A phenylalanine on a β-strand, flanked by charged side chains, marked the binding site on phosphoribosylformylglycinamidine synthase subunit PurS. None of the nanobodies described here was made or assayed; their structures and binding effects are all predictions.

Target sequence: MEITVNIFFKEGVLDPQGKAIQKALHSLNFHKVSEVKIAKQIKIKLDEKDKEKAKKEVIQMCEELLVNSVIEDYELVL

Starting nanobody: QVQLVESGGGLVQPGGSLRLSCAASGFTFDDDIIQTMGWFRQAPGQGLEAVAAIQVVLGTTYYADSVKGRFTISRDNSKNTLYLQMNSLRAEDTAVYYCAAQNIVSPLRPSYAKYWGQGTLVTVSS

Co-folded model of the target and the binder:
């Protein structure tokens, strides 16, 4: 089964790549851009048929490795 | 079609206890739609405050510092219901309490919440 994780910066956390893109867009005359934010999507295929077990495992992977809980939040898409 | 309905609010004396319920319909706690549920409150003239939340898969709970040790969040999957047990109530706990739900796993925030109840009033006064 495949579970998708969307990972994004917490509210108030600086997004360096987003800031760099915003500056580049301003230099190309897109001056109405007030903010650019970058997120990442991780797609996980696992050999598990039980949907609830799969959710628990993926959340554990996020808590232990995939998500930096100091600066990021995440959602699951199933 | 997702609906959250709060109940159990009312008038209580300081030091008293009250139990709020949030009945959910249009989904179950086992669905993919909801990952974190909990309670906001809004006192008169104040903004929303996240009071307590539970992550529905791992059971992790979160509490505002102002309610830690006094409030307990829990859920009953068989009844599709979320509970907030409020003990040692104080006048400053007077507010409209809203049940809310979000697909984001992280702690409850107003900007993340997709589904809201209509609120139940809790008044703590002698």
């Amino acid at each position: 089964m495949e579970i998708t994780v969307n990972i994004f910066f917490k509210e108030g956390v600086l997004d360096p790549q987003g800031k760099a893109i915003q500056k580049a867009l301003h230099s190309l005359n897109f001056h109405k851009v007030s903010e650019v934010k970058i997120a990442k999507q991780i797609k996980i295929k696992l050999d598990e048929k039980d949907k609830e077990k799969a959710k628990k495992e993926v959340i554990q992977m996020c808590e232990e490795l995939l998500v930096n809980s100091v600066i990021e939040d995440y959602e699951l898409v199933l | 079609q997702v609906q959250l309905v709060e109940s159990g609010g009312g008038l209580v004396q300081p030091g008293g206890s009250l139990r709020l319920s949030c009945a959910a319909s249009g989904f179950t706690f086992d669905d993919d739609i909801i990952q974190t549920m909990g309670w906001f409150r809004q006192a008169p003239g104040q903004g929303l405050e996240a009071v307590a939340a539970i992550q529905v898969v791992l059971g992790t709970t979160y509490y505002a510092d102002s309610v830690k040790g006094r409030f307990t969040i829990s859920r009953d999957n068989s009844k599709n219901t979320l509970y907030l047990q409020m003990n040692s109530l104080r006048a400053e706990d007077t507010a409209v309490y809203y049940c809310a739900a979000q697909n984001i796993v992280s702690p409850l925030r107003p900007s993340y919440a997709k589904y809201w109840g209509q609120g139940t009033l809790v008044t703590v006064s002698s």

Residues were numbered sequentially along each chain, not by an antibody scheme. At the start, the binder's CDR3 lay along the target's strands, with Ile104 and Tyr112 against target Phe8 and the Val105 backbone hydrogen-bonded to that of target Tyr74. CDR1 and CDR2 faced a target helix carrying Lys51, Lys55, Lys56 and Ile59. Each round modified the baseline, the best design up to that point.

Round 1 introduced D30L/L58W, and predicted affinity fell. Binder Asp30 had only grazed target Glu52, whereas Leu58 had rested on target Ile59. The variant could not be placed reliably, so crowding of the helix by tryptophan remained only a possible cause.

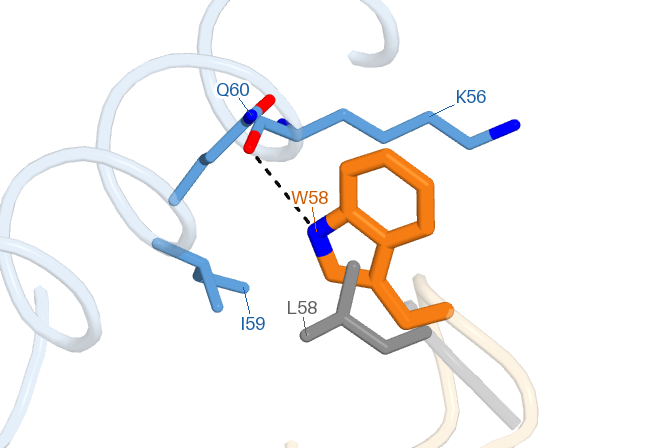
L58W is shown with the old side chain in gray, the new one in orange, and target Lys56, Ile59 and Gln60 in blue. Each close-up shows one of several predicted models, with close polar atoms joined by dashes; the text follows the consensus of the predictions, so the two can differ.

In round 2, L58Y/Y112H had a negative predicted effect. Besides replacing the leucine on target Ile59, it removed a tyrosine that had lain against target Phe8 and hydrogen-bonded to Asp73. No dependable complex emerged, and either substitution could have been responsible.

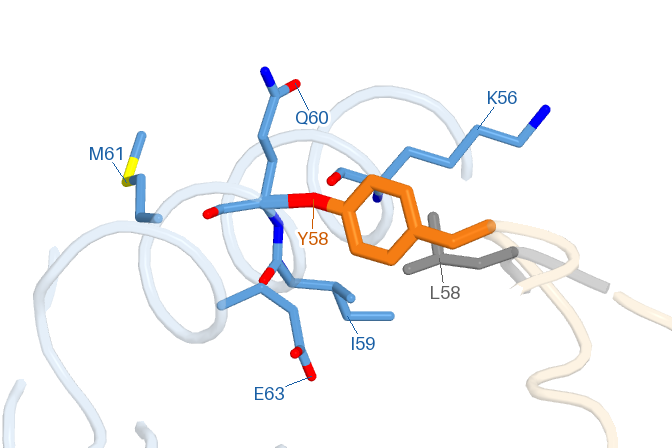
L58Y is shown near target Lys56, Ile59, Gln60 and Glu63.

With I104V/S106R in round 3, predicted affinity rose. Binder Val104 kept the isoleucine's contact with target Phe8. Position 106 exchanged a hydrogen bond to target Asp73 for a salt bridge to Glu63, a gain that plausibly outweighed bringing a positive charge near target Lys10. Both substitutions entered the baseline.

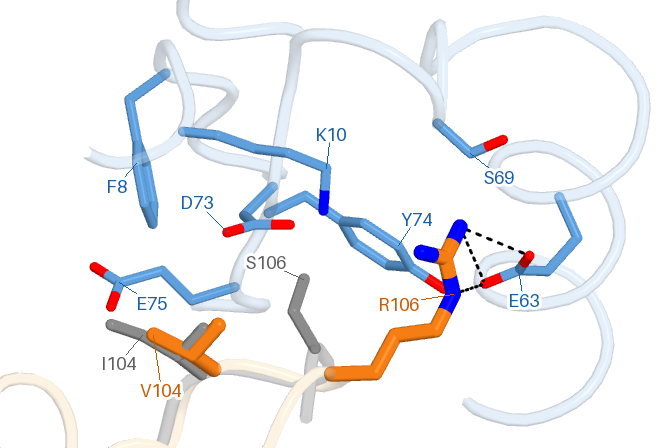
I104V/S106R is shown with target Phe8, Lys10, Glu63 and Asp73.

V104T/P107I, in round 4, left the nanobody much less likely to bind, by the model. Binder Val104 had contacted target Phe8, while Pro107 had merely skirted target Lys10 and Asp73. No reliable pose was found; a hydroxyl beside the aromatic ring or the loss of proline's rigidity may have unsettled CDR3.

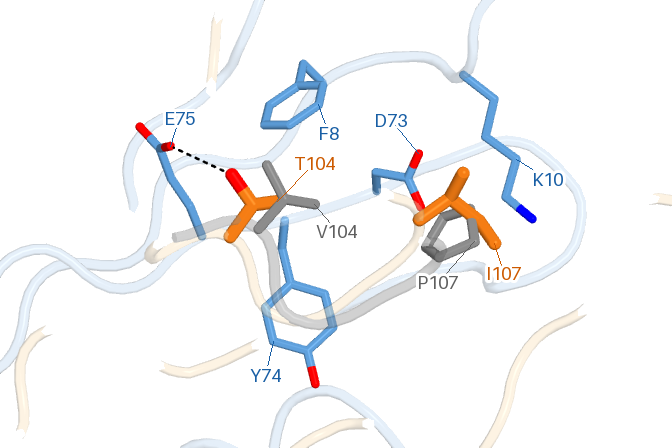
V104T/P107I is shown with target Phe8, Lys10 and Asp73.

Round 5 made the single substitution Q35Y, with a positive predicted effect. The binder's glutamine had scarcely reached target Lys55, Ile59 and Leu76, but the tyrosine settled against Lys55 and Leu76. Its broad ring probably gave better cover to the leucine and the lysine's hydrocarbon stem. Q35Y was carried forward.

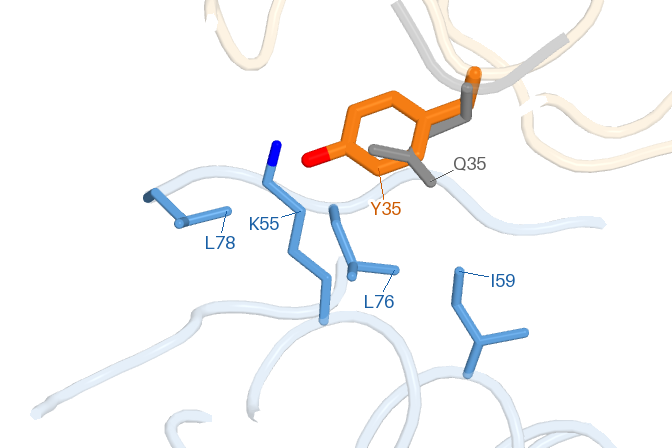
Q35Y is shown among target Lys55, Ile59, Leu76 and Leu78.

After D32R/V105G in round 6, predicted affinity fell sharply. Binder Asp32 had formed salt bridges with target Lys51 and Lys55, which would be expected to repel arginine. Glycine may also have loosened the backbone pairing with target Tyr74, besides removing the valine's packing there. The variant's position was too uncertain to confirm either idea.

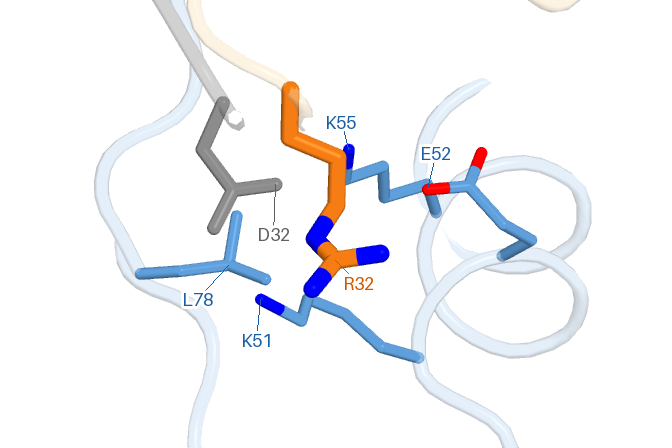
D32R, laid onto the earlier design's pose, is shown with target Lys51, Glu52, Lys55 and Leu78.

Round 7 tried L58I/S111R, and the predicted effect was strongly negative. Binder Leu58 had leaned on target Lys56 and Ile59, and Ser111 had lightly touched target Glu11. Without a trustworthy pose, the contacts did not explain so large a loss.

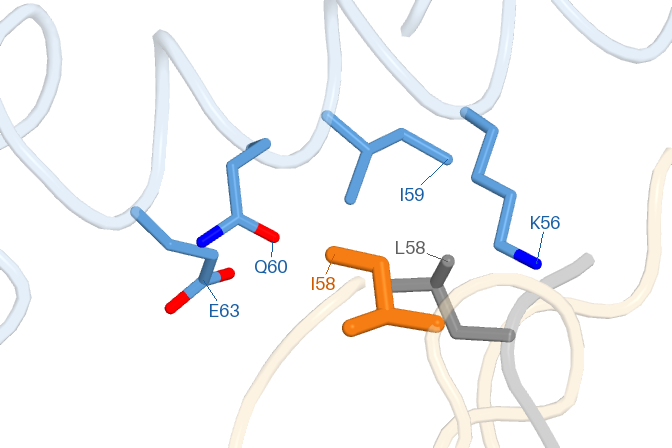
L58I is shown near target Lys56, Ile59, Gln60 and Glu63.

I33S/N103S, in round 8, made binding more likely, by the model. Binder position 33 had no persistent target contact before or after. At position 103, asparagine had simply rested against target Glu75, whereas serine hydrogen-bonded to it. That bond was the likelier source of the gain, although neither substitution was tested alone. Both joined the baseline.

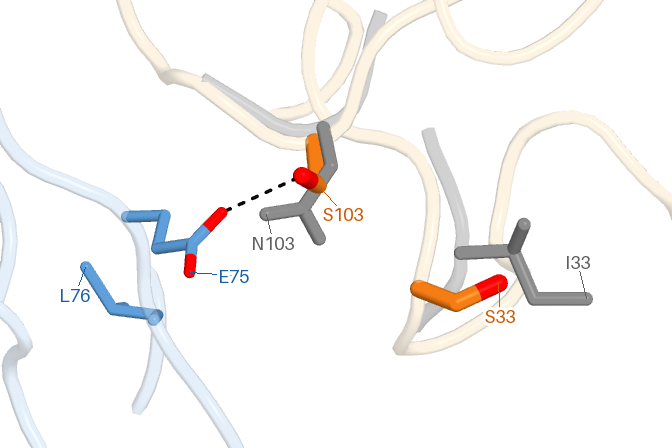
I33S/N103S is shown with target Glu75 and Leu76.

Round 9 combined S33Y/R106S, and predicted affinity dropped steeply. Binder Ser106 hydrogen-bonded to target Asp73, but the arginine had by then bridged both Glu63 and Asp73. In CDR1, Tyr33 reached target Leu78, and the salt bridge to target Lys51 passed from binder Asp32 to Asp30. The new contacts apparently did not compensate for those lost.

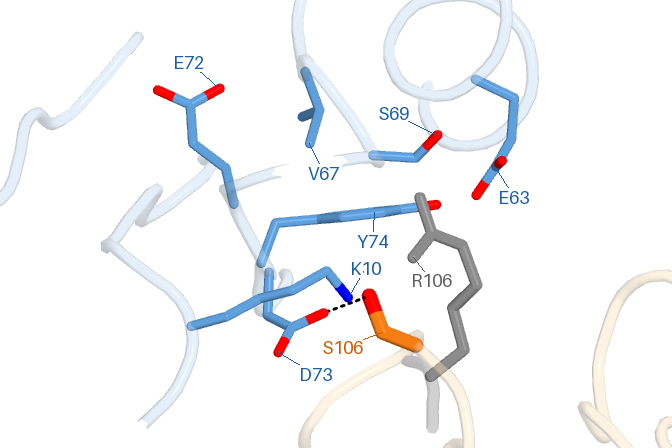
R106S is shown with target Lys10, Glu63 and Asp73.

R106S alone, in round 10, had a negative predicted effect. The serine hydrogen-bonded to target Asp73 and the Tyr74 backbone, but both salt bridges and the packing against Glu63 disappeared. This isolated the arginine's advantage and suggested that S33Y had added to the larger loss in round 9.

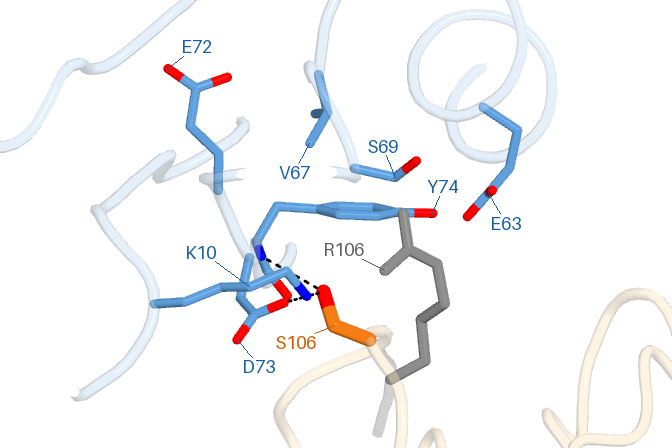
R106S is shown with target Glu63, Asp73 and Tyr74.

In round 11, Y35N/R109S lowered predicted affinity. Binder Asn35 hydrogen-bonded to the backbone of target Leu76 but gave up the tyrosine's packing across Lys55, Ile59 and Leu76. Binder Asp32 also lost its bridge to target Lys55, and binder Val57 its contact with target Ile59. Since binder Arg109 had only brushed target Glu11, the missing ring was the more plausible cause.

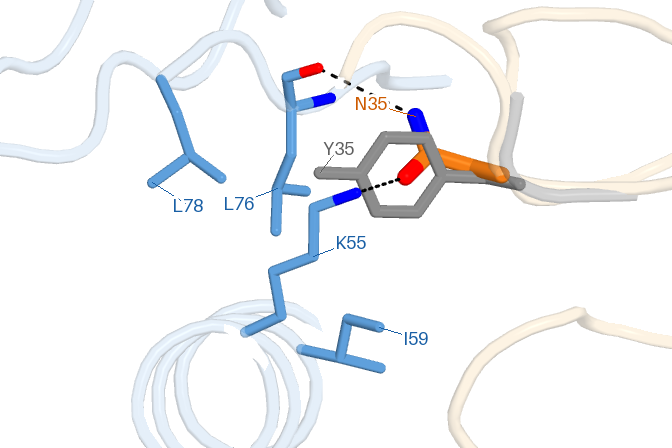
Y35N is shown among target Lys55, Ile59, Leu76 and Leu78.

Round 12 brought R106H/S111Y, which the model judged far less likely to bind. Binder His106 still touched target Glu63 and hydrogen-bonded to it, but this shorter, mostly neutral side chain formed no salt bridges. Binder Ser111 had a hydrogen bond to target Glu11 in this baseline, which tyrosine reduced to a glancing contact.

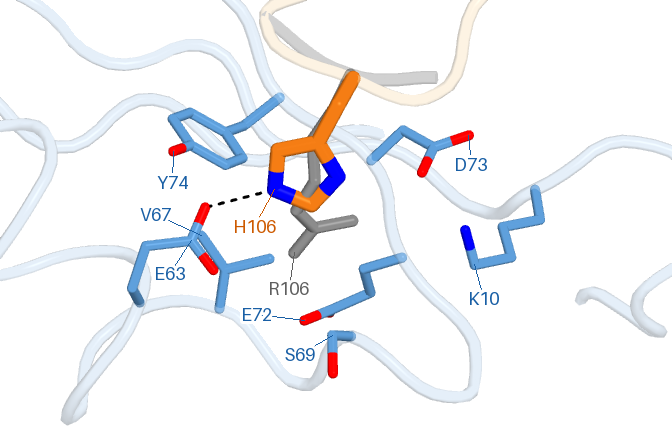
R106H is shown with target Lys10, Glu63 and Asp73.

For Y35N/R109T in round 13, the predicted effect was strongly negative. Binder Asn35 again traded ring packing for a bond to the target's Leu76 backbone, and Thr109 made no lasting contact. Binder Arg106 also lost its bridge to target Asp73, which may partly explain a deeper fall than in round 11.

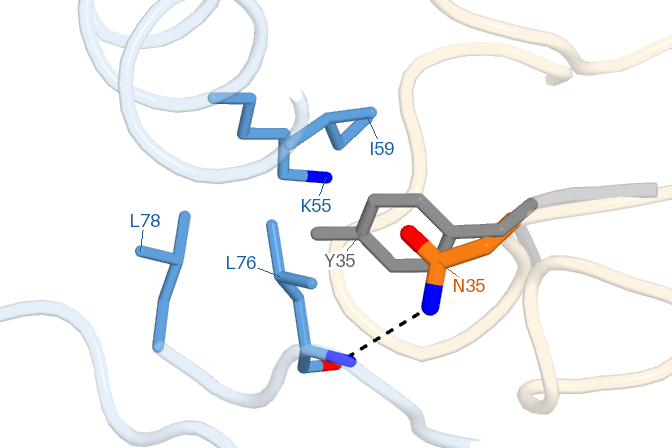
Y35N is shown beside target Lys55, Ile59 and Leu76.

Round 14 tested Y112I alone, and predicted affinity fell markedly. Isoleucine offered neither the ring that had met target Phe8 nor the hydroxyl that had bonded to target Asp73, and no convincing pose remained. The tyrosine therefore appeared important, though the roles of its ring and hydroxyl were not separated.

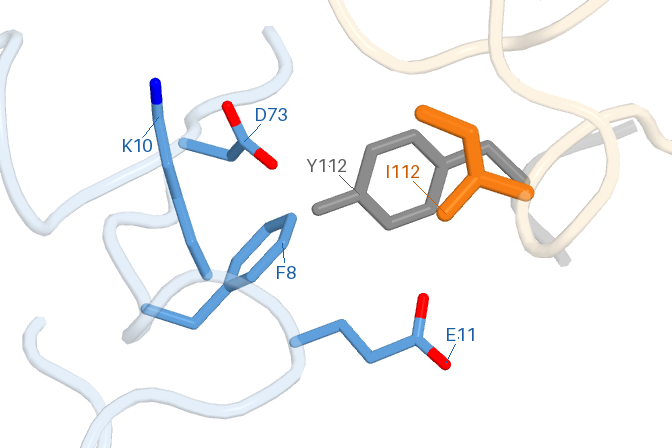
Y112I is shown with target Phe8, Lys10, Glu11 and Asp73.

V104R/R106H made binding much less likely in round 15, by the model. Binder Arg104 stayed on target Phe8 and gained a salt bridge to Asp73, but His106 hardly reached the target. Binder Tyr112 lost its packing with target Phe8, as did binder Tyr35 with target Ile59. An arginine at 104 thus seemed unable to stand in for one at 106.

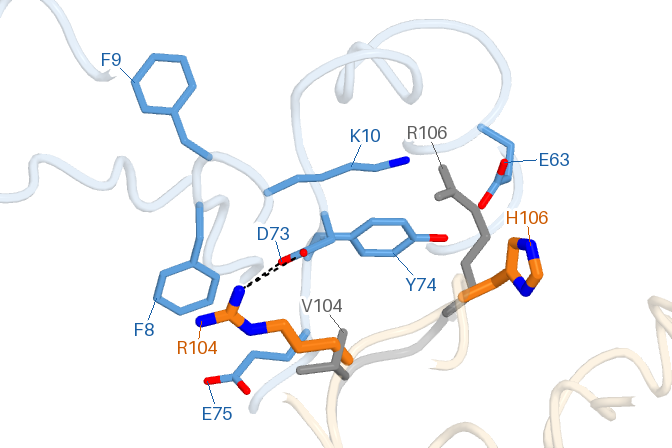
V104R/R106H is shown with target Phe8, Glu63 and Asp73.

In round 16, D32E/Y35N produced a large fall in predicted affinity. Binder Glu32 bridged target Lys51 and touched Leu78, but no longer paired with Lys55. Binder Asn35 hydrogen-bonded to target Lys55 and the Leu76 backbone, while binder Arg106 lost its bridge to target Asp73. Hydrogen bonds seemed a poor exchange for ring packing and ion pairs.

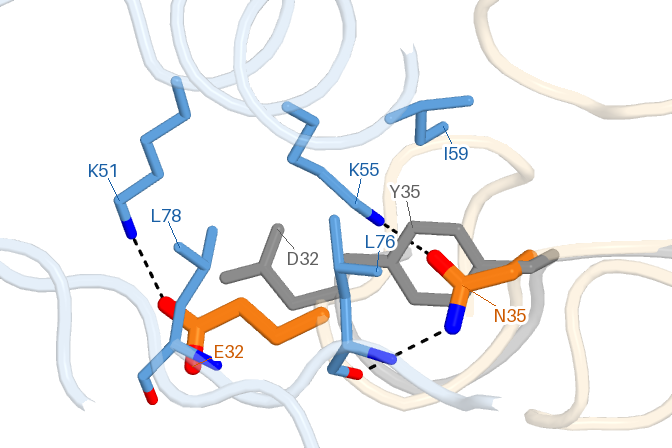
D32E/Y35N is shown with target Lys51, Lys55, Leu76 and Leu78.

Round 17 paired R106S/R109T, with a negative predicted effect. Binder Ser106 merely rested on target Asp73, and Thr109, like the arginine before it, grazed target Glu11. Binder Val104 gained contacts with target Asp73 and Glu75, apparently too little to offset the missing salt bridges.

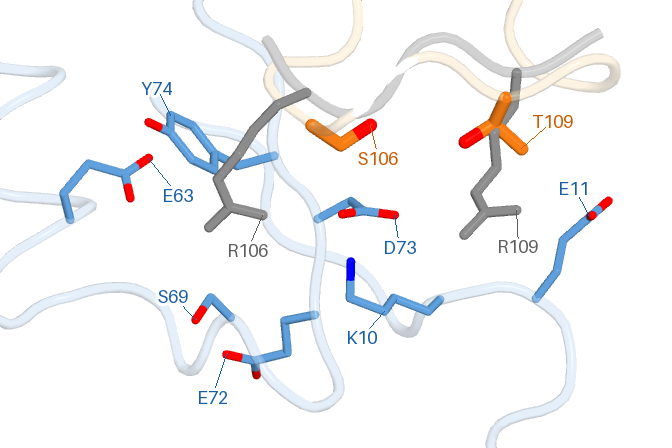
R106S/R109T is shown with target Lys10, Glu11, Glu63 and Asp73.

The best design overall was the baseline set in round 8, carrying I33S/Q35Y/N103S/I104V/S106R. Its predicted affinity was far above that of the starting nanobody, and its interface was modelled with confidence.

Final nanobody: QVQLVESGGGLVQPGGSLRLSCAASGFTFDDDSIYTMGWFRQAPGQGLEAVAAIQVVLGTTYYADSVKGRFTISRDNSKNTLYLQMNSLRAEDTAVYYCAAQSVVRPLRPSYAKYWGQGTLVTVSS

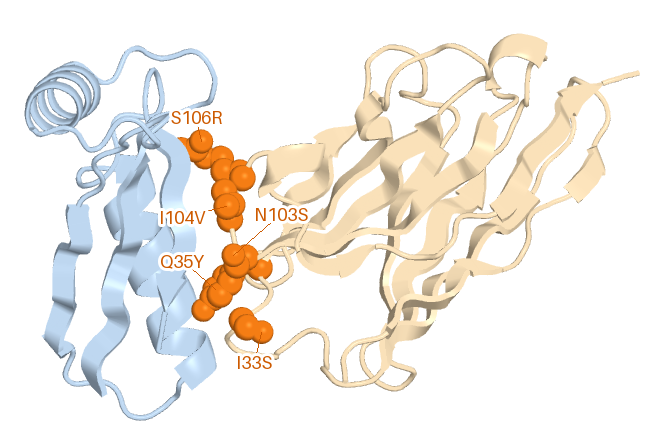
The whole final complex is shown with the target in pale blue, the binder in pale orange, and side chains that differ from the start as orange spheres.

Along the target's strands, the predictions favored a CDR3 with Tyr112 engaging target Phe8 and Asp73, and a long, positive Arg106 spanning target Glu63 and Asp73. Less direct evidence supported a compact hydrophobic residue at binder position 104 against target Phe8, binder Val105 paired with target Tyr74, and serines at 103 and 111 bonding to target Glu75 and Glu11. Along the helix, the predictions favored an aromatic binder Tyr35 covering target Lys55, Ile59 and nearby Leu76, probably aided by binder Asp32 between target Lys51 and Lys55 and by aliphatic binder Val57 and Leu58 over target Lys56 and Ile59. They disfavored serine at binder position 106 and isoleucine at 112. Judging only from paired substitutions, they also disfavored histidine at 106 or 112, asparagine at 35, tyrosine at 33, polar or charged residues at 104, and replacement of the binder's Asp32, Leu58, Val105 or Ser111.